Mutating a nanobody against an archaeal PRC-barrel protein

The target is a PRC-barrel domain-containing protein from Archaea: MAVFANEVMGRDVVDSHNEKLGEITDLIIDKLSGSVTQIVVVLEGNLDPTLLPWDYRDGRMMIPIDDVARISNRIHLRK

The starting nanobody, numbered sequentially along its chain, is: QVQLQESGGGLVQAGGSLRLSCAASGTTSGIGLMGWYRQAPGKERELVAGIKIYGITEYADSVKSRFTISRDNAKNTVYLQMNSLKPEDTAVYYCAAKNLIKGGPMYWGQGTQVTVSS

A model of the two together, with the target as the first chain:
């Protein structure tokens, strides 16, 4: 099953306990392979990014695509 | 509100081992950090080991390689395996937890005594 990238922008990103971490705003694509390698997530403003394992800059987290378990109306992380 | 219950403390000979457990109950969703602090008589409470929500661990230098923190998310329980115990490890050990929310409080257990005899 596949989905258009523009259809997933703005969807909630949730952990394995359905706790919202933020919203997807972009994809990172490796130029050599054409593969999506990361999602870019605008972190919920009340969450402390220092407790999270992902790179964080200017309100955004870079989450490796391997940490995505499935995509529905929400983006579900394995963690 | 999060309630923390420690267990596993006691008296042990130097060189021995103990395993502490801390079960969290109450509003446990969104706990971002759990860990162990200790306080010896006449000293300030100090961090021993911590484990963040998605598995990143940290340790005080004085316990590195001897202590191991782990977490069972299904049970909302954190463990501290303490090996090669020394008399200077004698202290009250407190379980602590912090919510993922910025500026939230640190929750504390009542403490469990660990005494290491020479």
């Amino acid at each position: 099953m596949a989905v258009f990238a523009n259809e997933v922008m703005g969807r909630d990103v949730v952990d394995s306990h359905n706790e919202k971490l933020g919203e997807i705003t972009d994809l990172i694509i490796d130029k050599l392979s054409g593969s999506v390698t990361q999602i870019v997530v605008v972190l919920e403003g009340n969450l402390d990014p220092t407790l999270l394992p992902w790179d964080y800059r200017d309100g955004r987290m870079m989450i490796p695509i391997d940490d995505v378990a499935r995509i529905s109306n929400r983006i579900h992380l394995r963690k | 509100q999060v309630q923390l219950q420690e267990s596993g403390g006691g008296l042990v000979q130097a060189g021995g081992s103990l395993r502490l457990s801390c079960a969290a109950s109450g509003t446990t969703s969104g706990i971002g950090l759990m860990g162990w602090y200790r306080q010896a008589p006449g000293k300030e409470r100090e961090l021993v080991a911590g484990i963040k929500i998605y598995g990143i661990t940290e340790y005080a230098d004085s316990v590195k390689s001897r202590f191991t923190i782990s977490r069972d998310n299904a049970k909302n329980t954190v463990y501290l395996q303490m090996n090669s115990l020394k008399p200077e490890d004698t202290a009250v050990y407190y379980c602590a937890a912090k919510n993922l929310i910025k500026g939230g409080p640190m929750y504390w257990g009542q403490g469990t005594q660990v005494t290491v005899s020479s």

All structures and binding outcomes here are computed predictions, and none has been measured.

The starting nanobody is our first template. In its CDR3, I101 rests on target N46, while K102 hydrogen-bonds to the backbone of target G45 and N46 and lies against L47 and D48. Does I101→L/K102→I make this binder stickier? No, it is predicted to be far less sticky, with no reliable binding pose. This round alone cannot separate the two mutations.

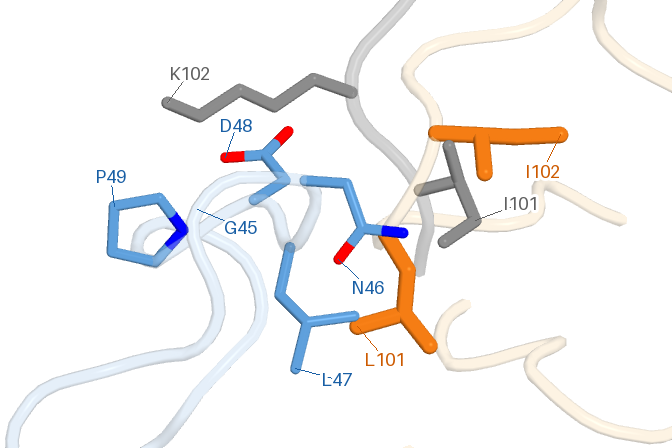
I101→L/K102→I overlaid on the template's pose near target G45 to P49, with old side chains gray, new ones orange and target residues blue. The close-ups each come from a single predicted structure, whose polar contacts are dashed; a bond that most other predictions lack is treated as absent in the text.

If we introduce only K102→I, replacing the lysine that runs along target G45 to D48, should we expect improvement? No, expect a large decline. The pose is again uncertain, so this mutation is damaging by itself. Branched, nonpolar isoleucine probably cannot reproduce lysine's reach or its hydrogen bond to G45.

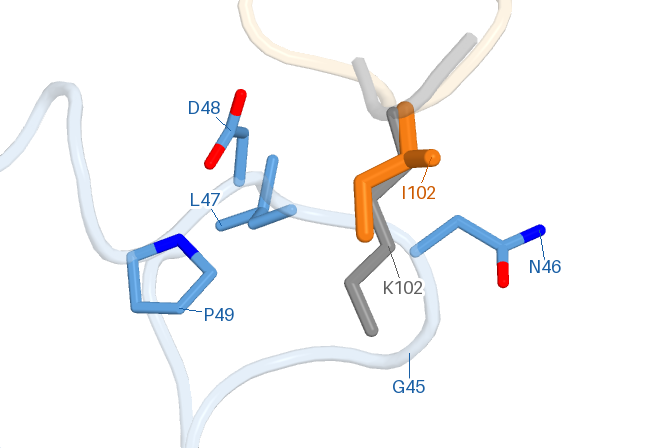
Binder K102→I beside target G45, N46, L47, D48 and P49.

Binder L100 nestles among target L47, L51 and L52 and forms a backbone hydrogen bond with D48. Where does L100→I belong: stronger binder, weaker binder or no change? Weaker binder, by prediction, and without a settled pose. Isoleucine is just as greasy but branches closer to the backbone, which suggests that shape matters in this leucine patch.

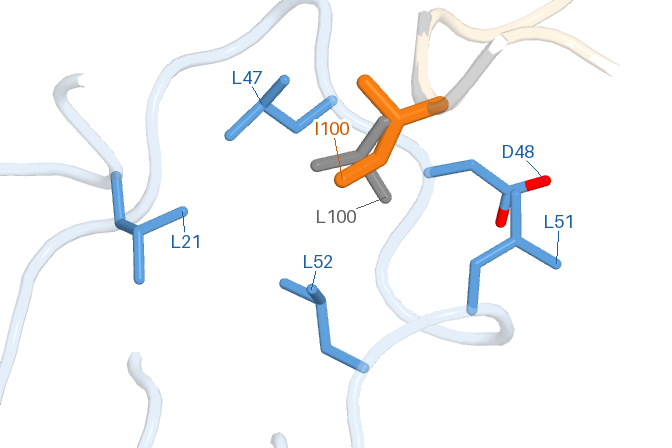
Binder L100→I among target L21, L47, D48, L51 and L52.

In CDR2, binder K52 hydrogen-bonds to the backbone of target T50 and leans on L51, while binder K102 holds the target's G45 to D48 loop. How does K52→N/K102→D compare with the template in affinity? It is predicted to fall far short, and cannot be placed with confidence. Aspartate may be repelled by target D48, and asparagine may be too short to reach T50, but neither is tested alone.

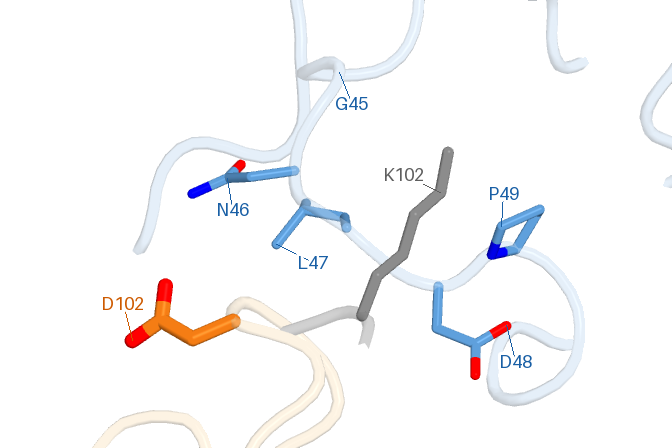
Binder K102→D overlaid on the template's pose near target G45 to P49.

Binder Y54 hydrogen-bonds to target D15 and also presses against L52, P53, W54 and K79. Is Y54→R tolerated without loss of affinity? No, much of the predicted affinity is lost, and no dependable pose emerges. Although arginine could in principle pair with D15, it is probably a poor substitute for an aromatic ring on this partly nonpolar surface.

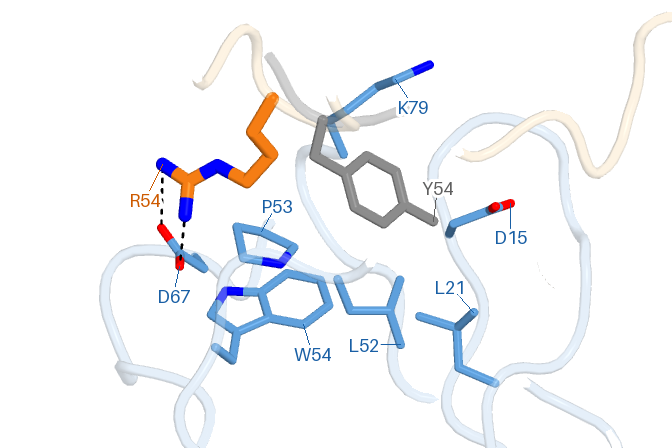
Binder Y54→R with target D15, L21, L52, P53, W54, D67 and K79.

Binder S29, in CDR1, has no consistent target contact, whereas L100 sits in the target's leucine patch. After S29→G/L100→I, how well does the nanobody bind? Probably far less well, with its modelled position unresolved. The drop exceeds that of L100→I alone, so glycine seems to add a cost here, perhaps by loosening CDR1.

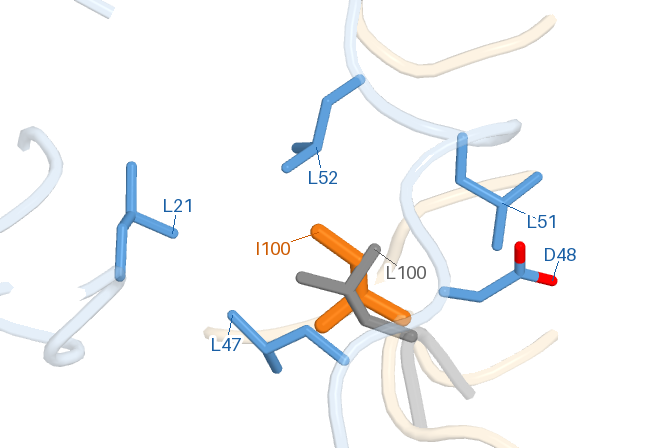
The L100→I mutation of this pair, with target L21, L47, D48, L51 and L52.

Binder N99 only grazes target L51. Does N99→D make the nanobody stickier? No, it is predicted to be less sticky, and its placement becomes doubtful. The side chain keeps its size but gains a negative charge, which may be unwelcome in a loop that binds around target D48.

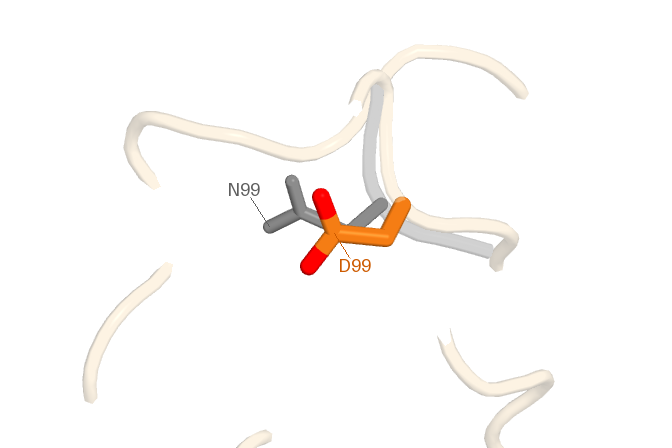
Binder N99→D, with no target residue close enough to draw.

Binder I101 lies against target N46. If we shorten it by one carbon with I101→V, should we expect improvement? No, expect a steep decline. No convincing complex is modelled, and the original contact does not explain why so small a change costs so much.

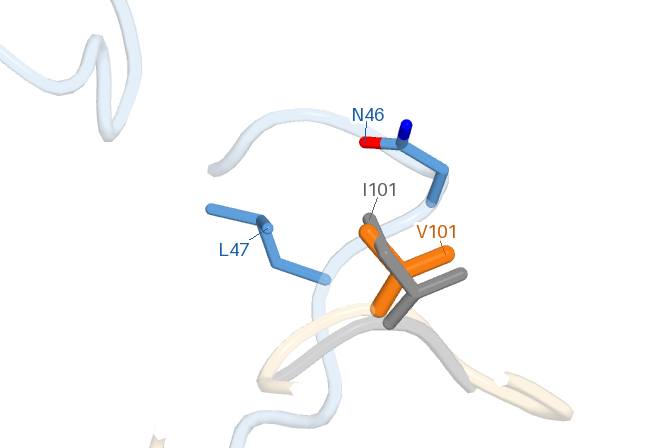
Binder I101→V next to target N46 and L47.

The template is still the starting design, with N99 at the fringe of target L51. Does N99→F give a stronger binder, a weaker binder or no change? A much stronger binder is predicted, and it becomes the template. F99 still only grazes L51, and binder I101 eases away from target N46, so the contacts do not explain the gain. The ring may instead help hold CDR3 in a useful shape.

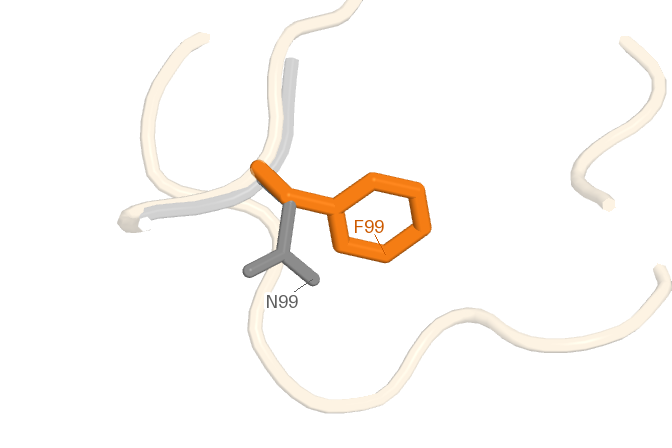
Binder N99→F, with no target residue near enough to show.

Binder I56 rests on target P53, and binder K98 just brushes target D48. How does I56→V/K98→R compare with the template? It outperforms it in predicted affinity, and both mutations are carried forward. V56 now scarcely reaches P53, while R98 forms a salt bridge with D48. That charge pair is a plausible source of the gain, though the round isolates neither mutation.

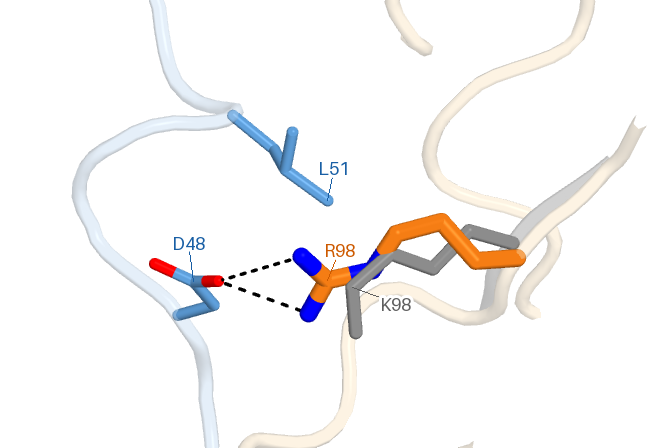
Binder K98→R beside target D48 and L51.

Binder G30, in CDR1, makes no lasting contact with the target. Is G30→R tolerated without loss of affinity? Yes, and predicted affinity even improves, so R30 joins the template. It lies along target E19 and L47 and hydrogen-bonds to the backbone of K20, while binder K102 loses some packing against target N46. The long side chain probably helps by extending the interface onto a surface whose acidic residues suit a positive charge.

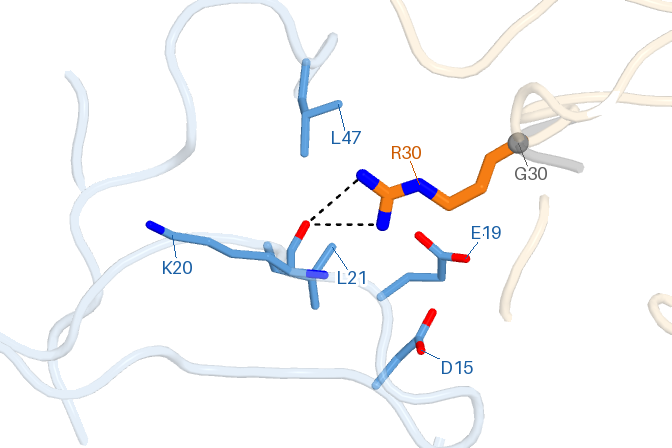
Binder G30→R with target D15, E19, K20, L21 and L47.

Binder R98 pairs with target D48. After R98→K restores the original lysine, how well does the nanobody bind? Probably about as well as before, according to the prediction, and the template keeps R98. Lysine now makes the same salt bridge, suggesting that either positive side chain serves in this background. That is a reason for caution in crediting the earlier gain to arginine itself.

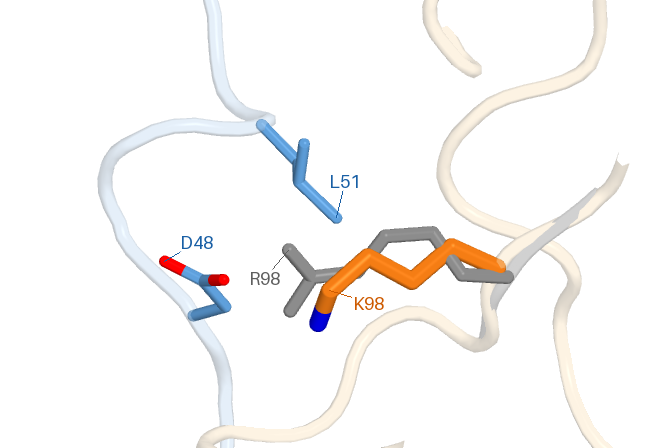
Binder R98→K beside target D48 and L51.

Binder L100 still sits against target L47, L51 and L52, its backbone bonded to D48. Does L100→D make the nanobody stickier? No, it is predicted to be far less sticky, with no trustworthy pose. Burying a carboxylate among leucines and beside another acid is likely to be costly.

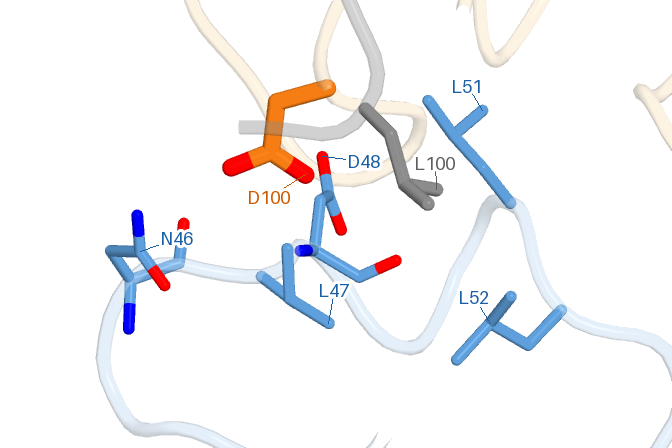
Binder L100→D overlaid on the template's pose, with target N46, L47, D48, L51 and L52.

In the current template, Y54 hydrogen-bonds to target D15 and contacts L21, L52, P53, W54 and K79. Should we expect Y54→S to improve binding? No, expect a large decline. Serine keeps only the contact with P53, and a new salt bridge between binder R30 and target D15 does not compensate. With both serine and arginine faring badly, the broad packing of the ring looks important.

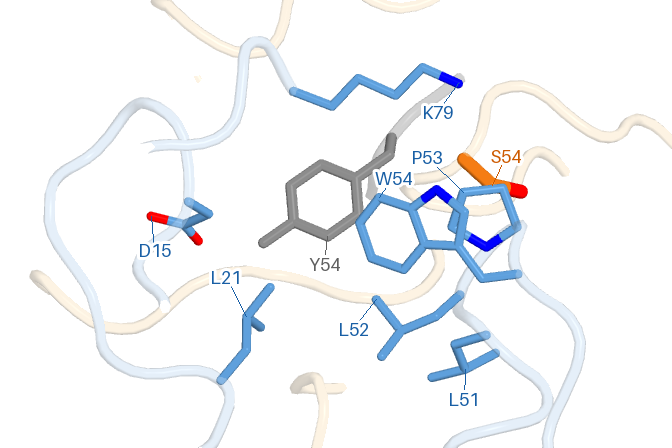
Binder Y54→S with target D15, L21, L51, L52, P53, W54 and K79.

Binder G32 lightly touches target L51. Would you sort G32→Q under stronger binder, weaker binder or no change? It is predicted to be a much weaker binder, lacking a well-defined pose. There may be no room for a side chain here, or CDR1 may need a backbone shape that glycine adopts most easily.

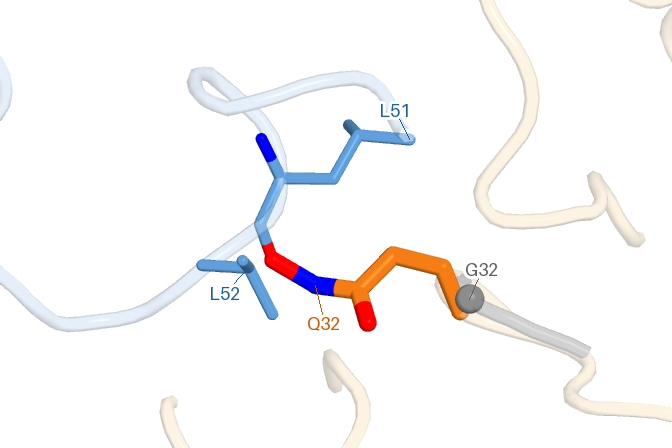
Binder G32→Q near target L51 and L52.

Binder I101 now only skims target N46, L47 and D48. How does I101→E compare with the template? It matches it closely in predicted affinity and is not adopted. E101 settles against target L47, and binder K102 regains its packing against target N46. This position may be forgiving in the present template, although valine was costly in the starting design, and the contacts leave that contrast unexplained.

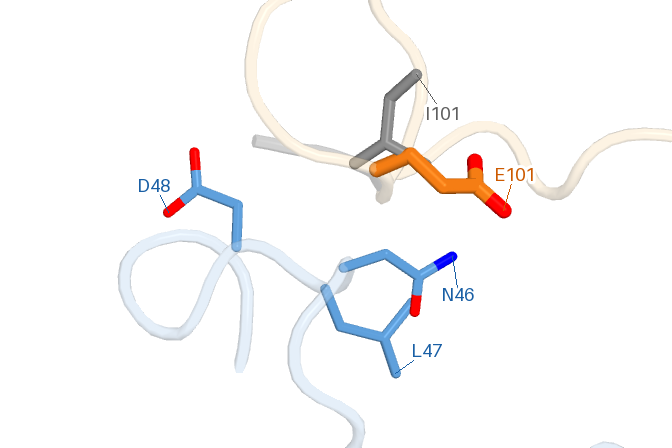
Binder I101→E alongside target N46, L47 and D48.

Binder V56 makes marginal contact with target P53. Is V56→P tolerated without loss of affinity? Yes, predicted affinity is essentially unchanged, and the template keeps valine. Proline has no persistent target contact, while binder R30 gains a salt bridge with target D15. Position 56 appears to contribute little directly.

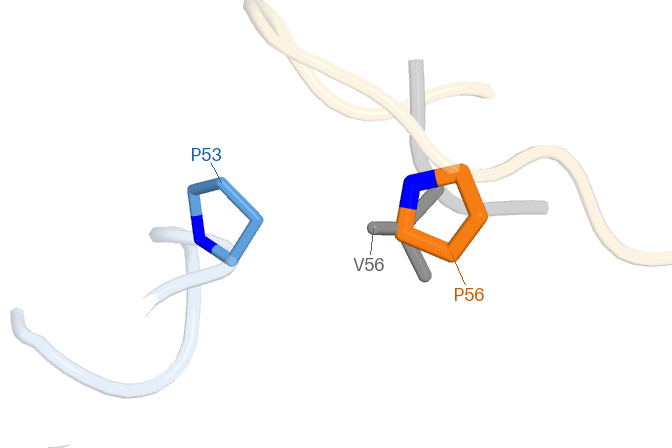
Binder V56→P near target P53.

Binder G32 borders target L51, and binder L100 fills the patch formed by target L47, L51 and L52. After G32→S/L100→F, how well does the nanobody bind? Probably far less well, and the prediction yields no clear pose. Both mutations add bulk near L51, so crowding is plausible, but either could be responsible.

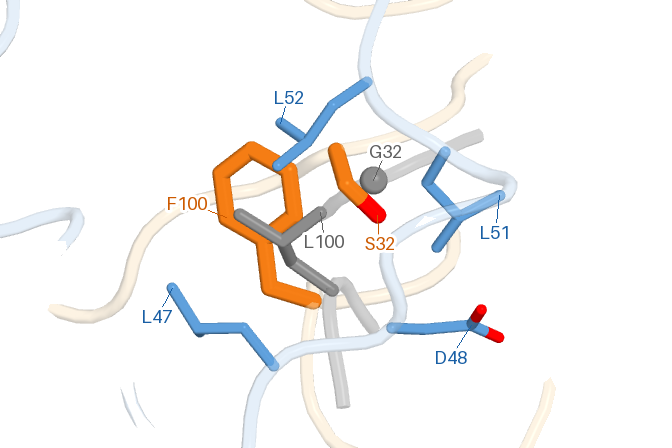
Binder G32→S/L100→F with target L47, D48, L51 and L52.

The best design overall carries G30→R/I56→V/K98→R/N99→F. Its interface is modelled with confidence, and it is predicted to bind far better than the starting nanobody.

Its sequence is: QVQLQESGGGLVQAGGSLRLSCAASGTTSRIGLMGWYRQAPGKERELVAGIKIYGVTEYADSVKSRFTISRDNAKNTVYLQMNSLKPEDTAVYYCAARFLIKGGPMYWGQGTQVTVSS

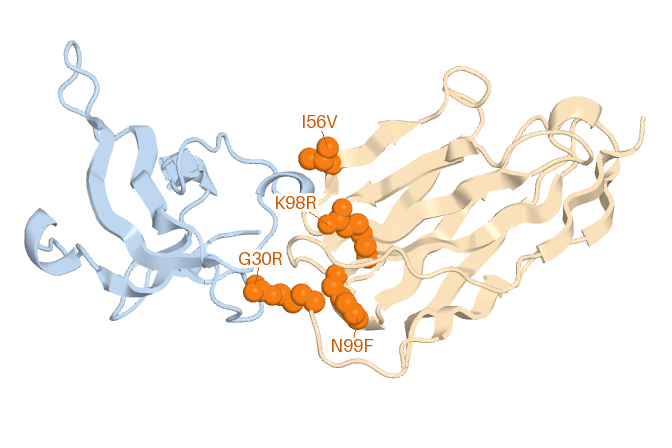
The final complex, with the target pale blue, the binder pale orange and side chains that differ from the start as orange spheres.

Against this target, the predictions favor a binder anchored by Y54, L100 and K102. Tyrosine at 54 supplies a ring for the surface around target P53 and a hydrogen bond to D15. Leucine at 100 fits target L47, L51 and L52, where even isoleucine falls short. Lysine at 102 follows the target loop from G45 to D48. Binder K52 also bonds to the backbone of target T50, though its contribution is not isolated.

Around that core, the predictions favor arginine at binder position 30 to reach target E19 and K20, either arginine or lysine at 98 opposite target D48, and phenylalanine at 99, whose large benefit seems indirect. Binder positions 56 and 101 show some latitude in the final background. The predictions argue against replacing the three anchors, putting acidic residues at 99 or 100, or adding a side chain at G32, and they warn against valine at 101 and probably glycine at 29, at least in the starting design.